Side-chain replacements in a nanobody against a Nocardia reductase C-terminal domain-containing protein

A surface that mixes nonpolar side chains with charges of both signs sets a binder two tasks: to cover the greasy parts, and to leave each nearby charge with either a partner or access to water. The site considered here, on the strands and loops of a reductase C-terminal domain-containing protein from Nocardia, is such a surface. All the complexes are predicted, and each outcome comes from a computed assessment of the interface, not from measurement.

The target, possibly a single domain of the protein: MKRLPTDTGARGEDIRTTEHDGITATWFARDGVIRVVGVRDTDDAETLFDGAPSLGECFDRMPRKLWDRVRFQHRDERVSEGARSPN

The starting nanobody: QVQLQESGGGLVQPGGSLRLSCAASGSTSSIYAMGWYRQTPGNQRELVATIYVDGFKKYADSLKGRFTISRENAENTVYLQMNSLKPEDTAIYYCKYVQVLPSFNLKDYWGQGTQVTVSS

Here is the predicted structure of the unmutated complex.
Amino acid sequence: MKRLPTDTGARGEDIRTTEHDGITATWFARDGVIRVVGVRDTDDAETLFDGAPSLGECFDRMPRKLWDRVRFQHRDERVSEGARSPN
Amino acid sequence: QVQLQESGGGLVQPGGSLRLSCAASGSTSSIYAMGWYRQTPGNQRELVATIYVDGFKKYADSLKGRFTISRENAENTVYLQMNSLKPEDTAIYYCKYVQVLPSFNLKDYWGQGTQVTVSS
Repeated sequence: MKRLPTDTGARGEDIRTTEHDGITATWFARDGVIRVVGVRDTDDAETLFDGAPSLGECFDRMPRKLWDRVRFQHRDERVSEGARSPN
Repeated sequence: QVQLQESGGGLVQPGGSLRLSCAASGSTSSIYAMGWYRQTPGNQRELVATIYVDGFKKYADSLKGRFTISRENAENTVYLQMNSLKPEDTAIYYCKYVQVLPSFNLKDYWGQGTQVTVSS
């Protein structure tokens, strides 16, 4: 999994990607909710979701293992961010 | 709001090379993708190349191998290296920036276009 460098000044969102078995989800977290922008596969098929539905709303819209990896990546990043944020 | 500054277009002989640049400025956080499209008179804009936030690259099938898209992460700048140019590559090349808005919708931003002319 690759973490996008996100600091280019004043920030609104940190866009993340998660890949499993050639399929990539693009997502971000806002107010504690994972929002999914789209899903893309290696055959260049791309599905973009209007209004960036929550991960829960996407349960049936991506492979289960990819869905799980998005959730776990978010959890792991929150733990890492807390450990690195002194105040 | 995102502003796009394109450069690098011009006149070149067949077989030559050009490098297009597009610098994004303004509220550039939350990028989904940047890319290049081109348009000839009487036709719709067609994809040339896209680079996604994770670095994945997509090219129009007919241009694969001759054109290369790349990005400078620290500067929000994408490049299109165009090699082995042919007269049919003559077009206006537009930069596209795709942003995820606070409303969670995607918004496309377009540059003004830069002319590429391949002629003897």

Residues are numbered sequentially along each chain, not by an antibody scheme. Each mutant is made from and compared with the template, meaning the best design so far.

In the starting model, Y32 of the binder's CDR1 loop lies across target T26, V37, E46 and L48. From CDR2, Y52, D54 and F56 gather around target R40. From CDR3, V100, F104 and L106 together cover target I15, F28, V37 and L48.

The first mutant is D54K + P102V, and computed binding goes down. In the template, binder D54 rests against target T17 and forms a salt bridge with target R40, while binder P102 only grazes target E13 and R30. The mutant cannot be placed reliably. A lysine facing an arginine is the likelier problem, but the pair does not separate the two replacements.

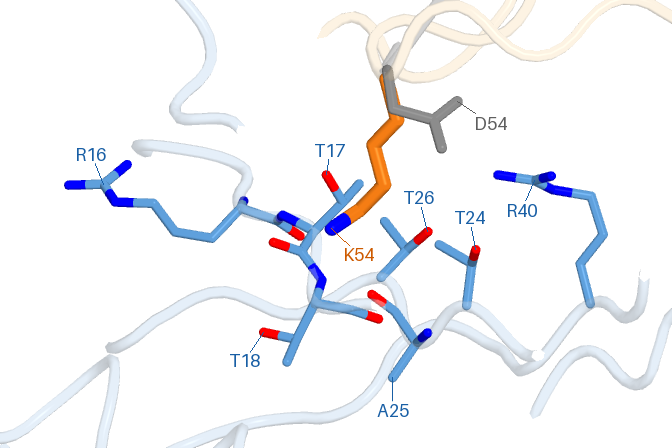
D54K laid onto the template's pose, with the old side chain gray, the new one orange, and target residues including T17 and R40 blue. In every panel, a dashed line is a polar contact in that particular model; a bond that most other predictions lack is treated as absent in the text.

D54G + K58A also lowers computed binding. Glycine removes the carboxylate that meets target R40, and alanine removes the lysine that lies against target D44. No dependable pose emerges, plausibly because CDR2 gives up complementary charges at both positions.

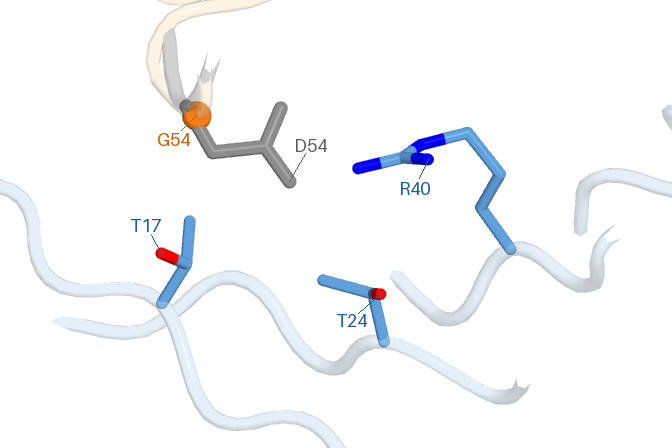
D54G overlaid on the template's pose, with target T17, T24 and R40.

With S30E, computed binding falls. The binder's serine touches target E13 and hydrogen bonds to its backbone, whereas the mutant's placement is uncertain. Glutamate cannot donate a hydrogen bond as a hydroxyl can, and its charge probably sits poorly beside target E13 and D14.

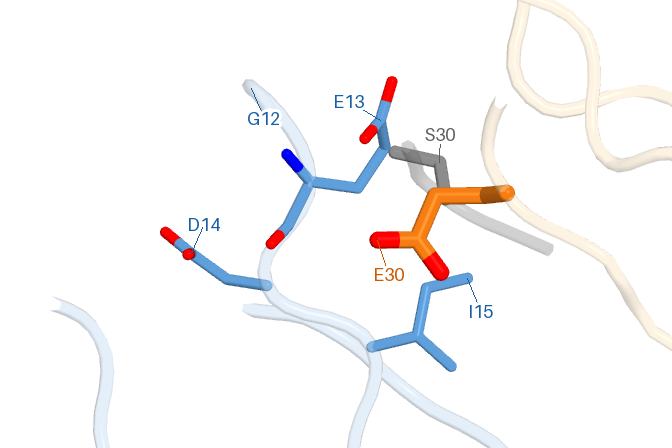
S30E beside target G12, E13, D14 and I15.

Y32L takes computed binding down. The binder's tyrosine spreads over target T26, V37 and L48 and hydrogen bonds to target E46. Leucine keeps the nonpolar character but has neither the flat ring nor the hydroxyl, which may be why the mutant finds no clear pose.

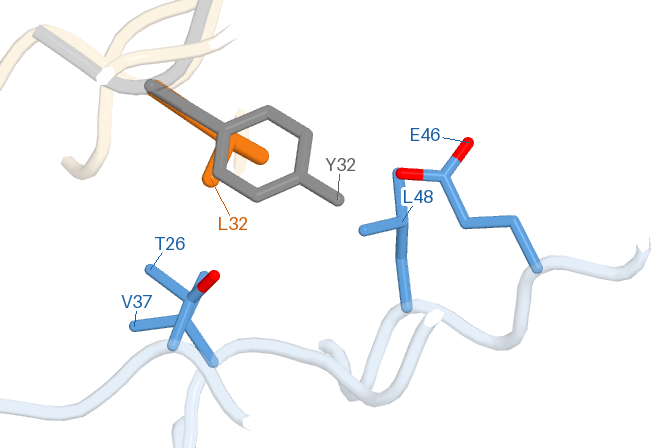
Y32L among target T26, V37, E46 and L48.

For A33R + F104N, computed binding goes up. Binder A33 has no steady contact, but the arginine reaches target E46 and forms a salt bridge. Binder F104 lies against target F28, R30, G51 and A52; the smaller asparagine stays on F28 and hydrogen bonds to R30. Nearby, binder N105 loses its hydrogen bond to the backbone of target G51. Both replacements give a charged target residue a polar partner, so either could account for the gain. This mutant becomes the template.

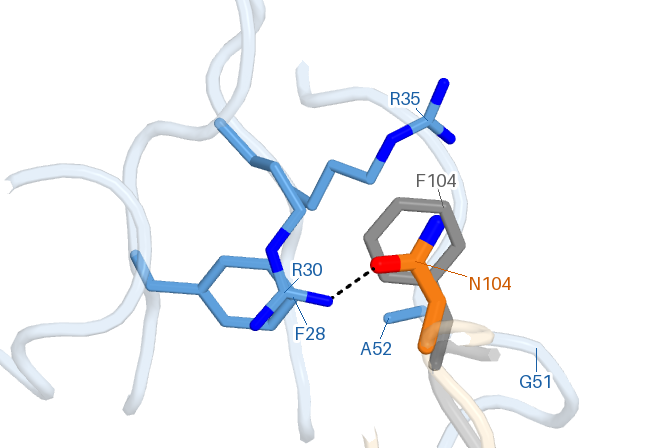
F104N with target F28, R30, R35, G51 and A52.

K58E + N104D sends computed binding sharply down, and the pose becomes unreliable. Binder K58 adjoins target D44, so glutamate there would set acid against acid. Binder N104 meets target F28 and R30, and although aspartate might suit the arginine, it would be costly to shield from water beside the ring. The share due to each replacement is unknown.

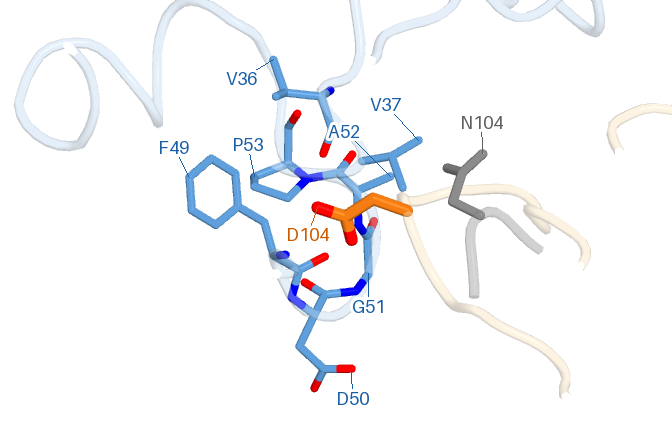
N104D laid onto the template's pose, near target V37, F49, D50 and G51.

Computed binding drops steeply with D54Y + L106A. Tyrosine cannot reproduce the salt bridge from binder D54 to target R40, and alanine is probably too short to cover target V37 and L48 as binder L106 does. With no trustworthy model of the mutant, either loss or both may be responsible.

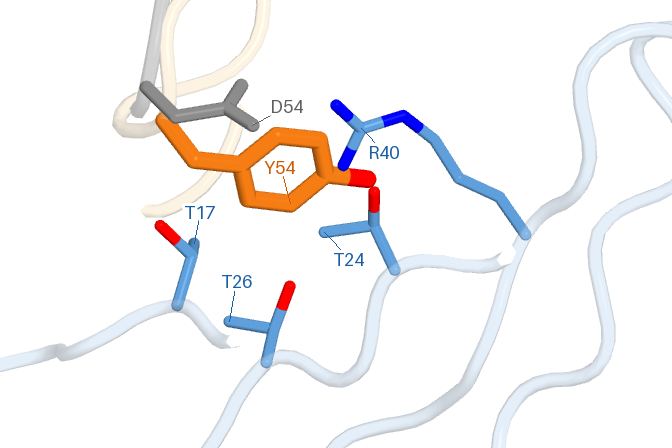
D54Y overlaid on the template's pose, with target T17, T24, T26 and R40.

F56Y leaves computed binding about level. The binder's ring still lies against target R40 and now also reaches target T42, while binder S30 loses its hydrogen bond to the backbone of target E13. There seems to be room for the hydroxyl but no net benefit, and the template keeps F56.

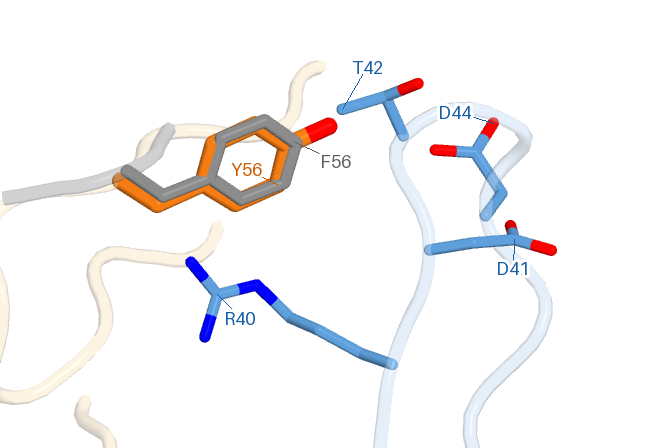
F56Y beside target R40, D41, T42 and D44.

With P102Q + L106F, computed binding goes down. In this template the backbone of binder P102 hydrogen bonds to target R30; glutamine instead bonds to the backbone of target A10 and leans on target R11. Binder F106 covers target V37 and L48, as the leucine does. Elsewhere, new hydrogen bonds join binder S29 to target D7 and the backbone of binder N104 to that of target G51. However, binder V100 and N104 both leave target F28, and binder S30 loses its bond to target E13. The added loop contacts apparently do not repay those losses.

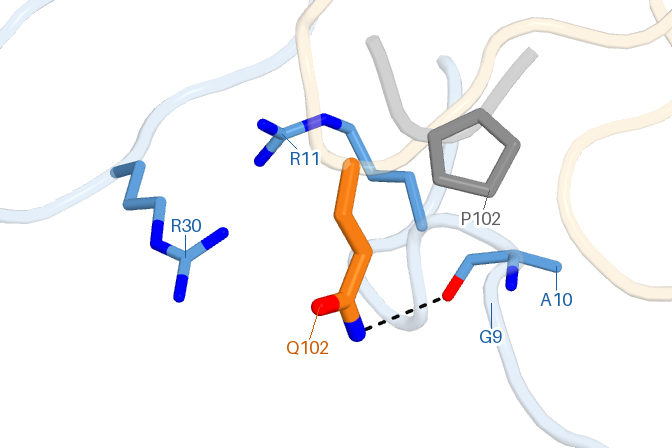
P102Q with target G9, A10, R11 and R30.

D54K on its own brings a large fall in computed binding and leaves no credible pose. The replacement is therefore harmful without P102V. The natural inference is that reversing the charge beside target T17 turns attraction to target R40 into repulsion.

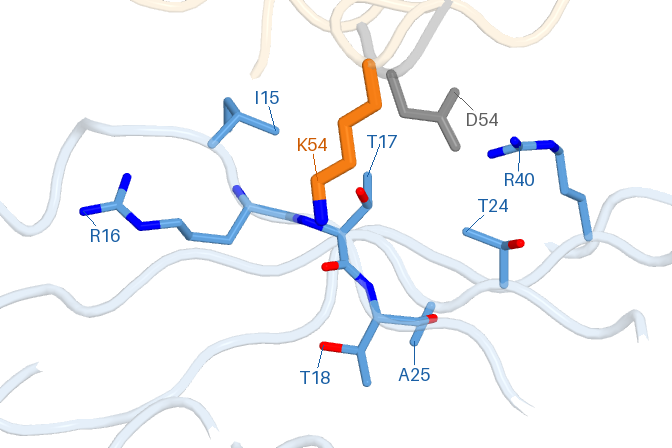
D54K laid onto the template's pose, among target I15, R16, T17, T24 and R40.

L106F alone lowers computed binding. The binder's leucine fits against target V37 and L48, but this mutant has no well-defined placement. Phenylalanine does reach both residues when paired with P102Q, so the ring is not strictly excluded. More likely, a branched aliphatic side chain matches this patch better.

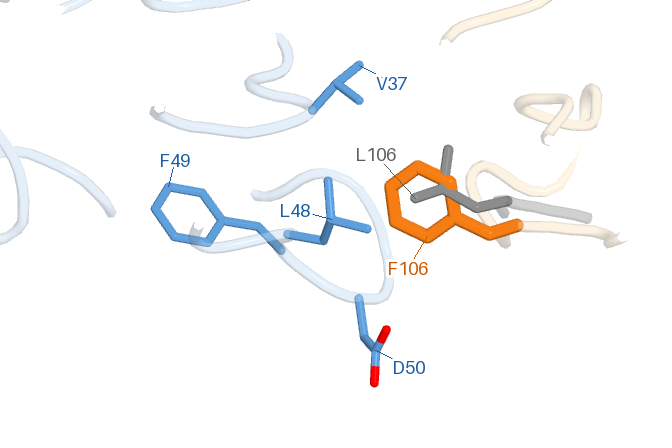
L106F near target V37, L48, F49 and D50.

After S30R + N104G, computed binding is essentially unchanged. The binder's new arginine keeps the serine's contact with target I15 but not its hydrogen bond to target E13. Glycine gives up the asparagine's hold on target F28 and R30 and merely brushes target R35, G51 and A52. Binder L106 also leaves target V37. Possibly in compensation, the backbone of binder S103 hydrogen bonds to target R35, and binder N105 regains its bond to the backbone of target G51. Neither replacement is carried forward.

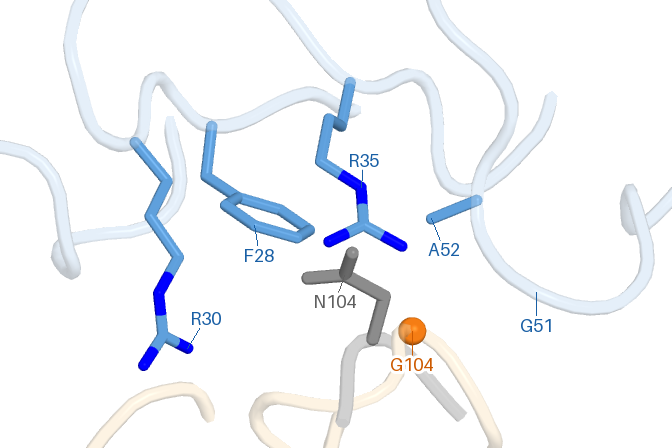
N104G with target F28, R30, R35, G51 and A52.

D54G by itself drives computed binding far down, with no settled pose. Glycine offers no side chain to target T17 or R40, but unlike lysine it adds no repelling charge. This suggests that the aspartate contributes something of its own, although glycine may also loosen the binder's loop.

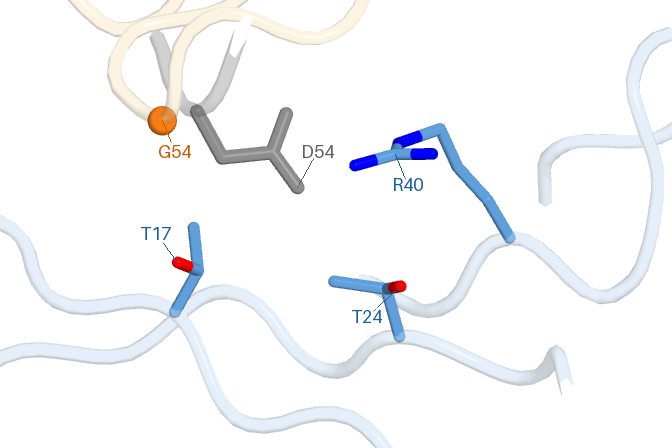
D54G beside target T17, T24 and R40.

S30T + Y32W cuts computed binding heavily, and the complex is not predicted with confidence. Threonine retains a hydroxyl but adds a methyl where binder S30 meets target E13 and I15. Tryptophan is bulkier than binder Y32 and lacks the hydroxyl that bonds to target E46. A specific need for tyrosine over target T26, V37 and L48 would fit both this result and Y32L, though S30T may contribute.

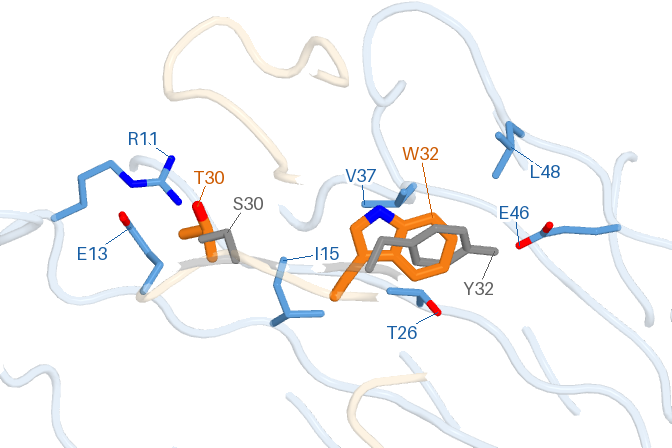
Y32W and S30T with target E13, I15, T26, V37, E46 and L48.

For V100F + S103Y, computed binding plunges. Binder V100 nestles among target I15, F28 and V37, whereas binder S103 only skims target R30. Both replacements put a large ring in place of a small side chain. Crowding of the nonpolar patch is a reasonable guess, but there is no reliable pose to confirm it.

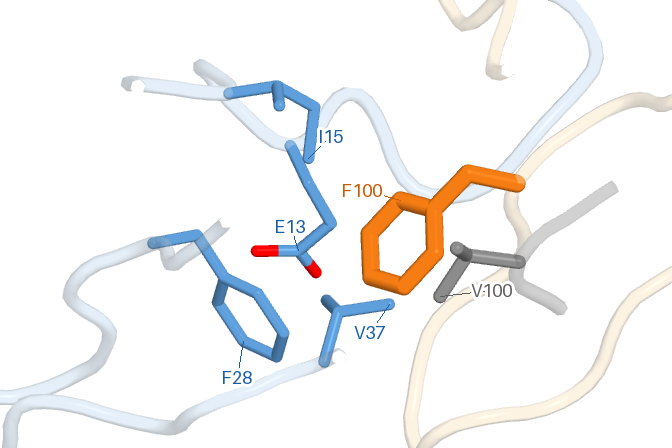
V100F among target E13, I15, F28 and V37.

P102D moves computed binding down. The backbone hydrogen bond from binder P102 to target R30 disappears, and aspartate makes only glancing contact with target G9, R11 and R30, forming no salt bridge despite the arginines. Binder S30 also comes away from target E13 and I15. Proline's rigidity may hold CDR3 in a shape that helps the neighbouring loop to seat.

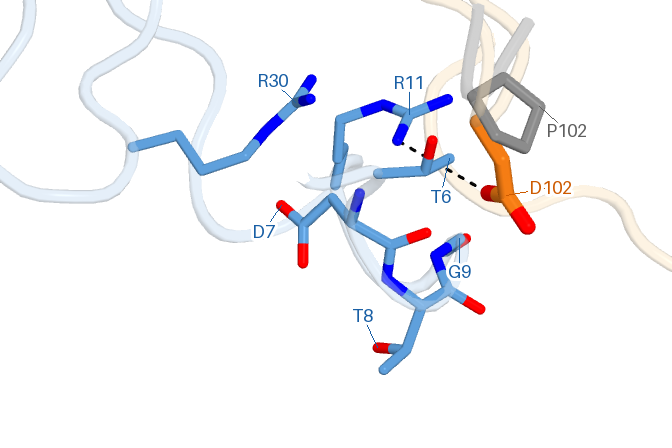
P102D near target D7, G9, R11 and R30.

S30N raises computed binding. Serine touches target I15 and hydrogen bonds to the backbone of target E13. Asparagine lies against both residues, bonds to E13 through its own backbone, and adds hydrogen bonds to the backbone of target D14 and I15 and to the D14 side chain. A neutral amide that both donates and accepts seems well matched to this acidic loop and its accessible backbone. N30 joins the template.

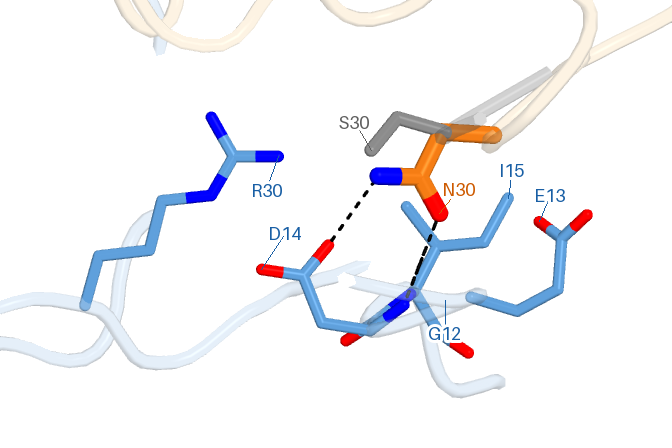
S30N with target G12, E13, D14, I15 and R30.

With M34R + V98L, computed binding goes up. Binder V98 has no steady contact, but leucine, one carbon longer, reaches target L48. Binder S29 also gains contact with target E13, and binder V100 with target V37. Neither methionine nor arginine at binder position 34 steadily touches the target. Fuller nonpolar coverage is the visible explanation, but an indirect effect of M34R cannot be excluded. Both replacements are carried forward.

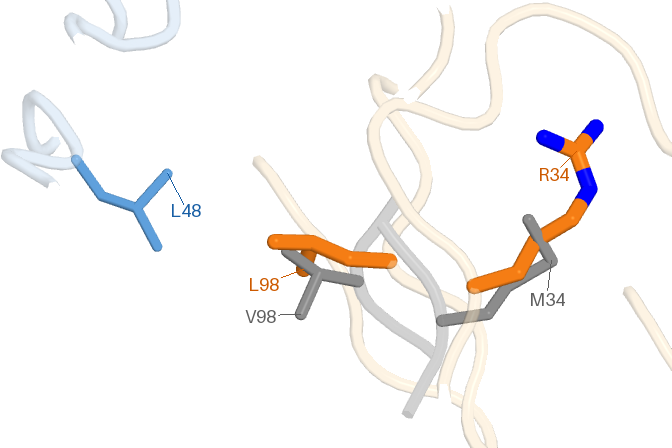
V98L and M34R, shown with target L48.

D54N + L98I produces a steep drop in computed binding. Binder N54 still rests on target T17 but forms no salt bridge with target R40, and isoleucine, branched closer to the backbone, loses the leucine's contact with target L48. Binder Y32 gains contact with target E46, but binder S29 leaves target E13, binder N30 loses its bond to the side chain of target D14, and binder V100 leaves target I15. The missing charge fits the other results at position 54, although L98I may share the blame. The template stays as it is.

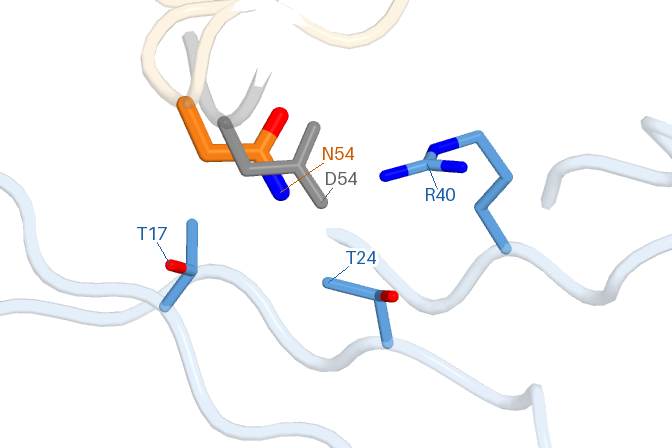
D54N beside target T17, T24 and R40.

The best design overall carries S30N + A33R + M34R + V98L + F104N. Its computed binding is far above that of the starting nanobody, and its interface is predicted with confidence.

Its sequence: QVQLQESGGGLVQPGGSLRLSCAASGSTSNIYRRGWYRQTPGNQRELVATIYVDGFKKYADSLKGRFTISRENAENTVYLQMNSLKPEDTAIYYCKYLQVLPSNNLKDYWGQGTQVTVSS

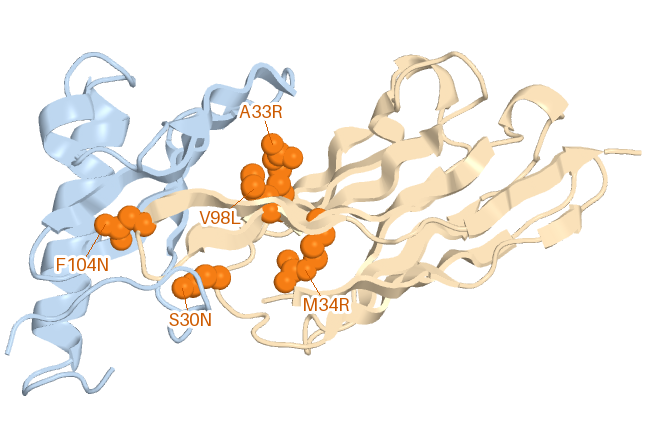
The whole final complex, with the target pale blue, the binder pale orange, and the side chains that differ from the start as orange spheres.

The predictions favor a binder that answers this target's polar groups individually. The best-supported preference is aspartate at binder position 54, opposite target R40, with either phenylalanine or tyrosine nearby at 56. They also favor asparagine at binder position 30 along the target's G12 to I15 loop, and tyrosine at 32 to span the nonpolar surface and bond to target E46. Binder R33 and N104 partner target E46 and R30 respectively, though their benefit is seen only as a pair.

Over target I15, F28, V37 and L48, the models prefer moderately sized aliphatic side chains, namely binder L98, V100 and L106, with proline retained at 102. They disfavor removing or reversing the charge at binder position 54, acids at 30 or 102, and leucine at 32 or phenylalanine at 106. On the weaker evidence of paired replacements, they also argue against losing binder K58 or adding aromatic bulk at 32 and 100.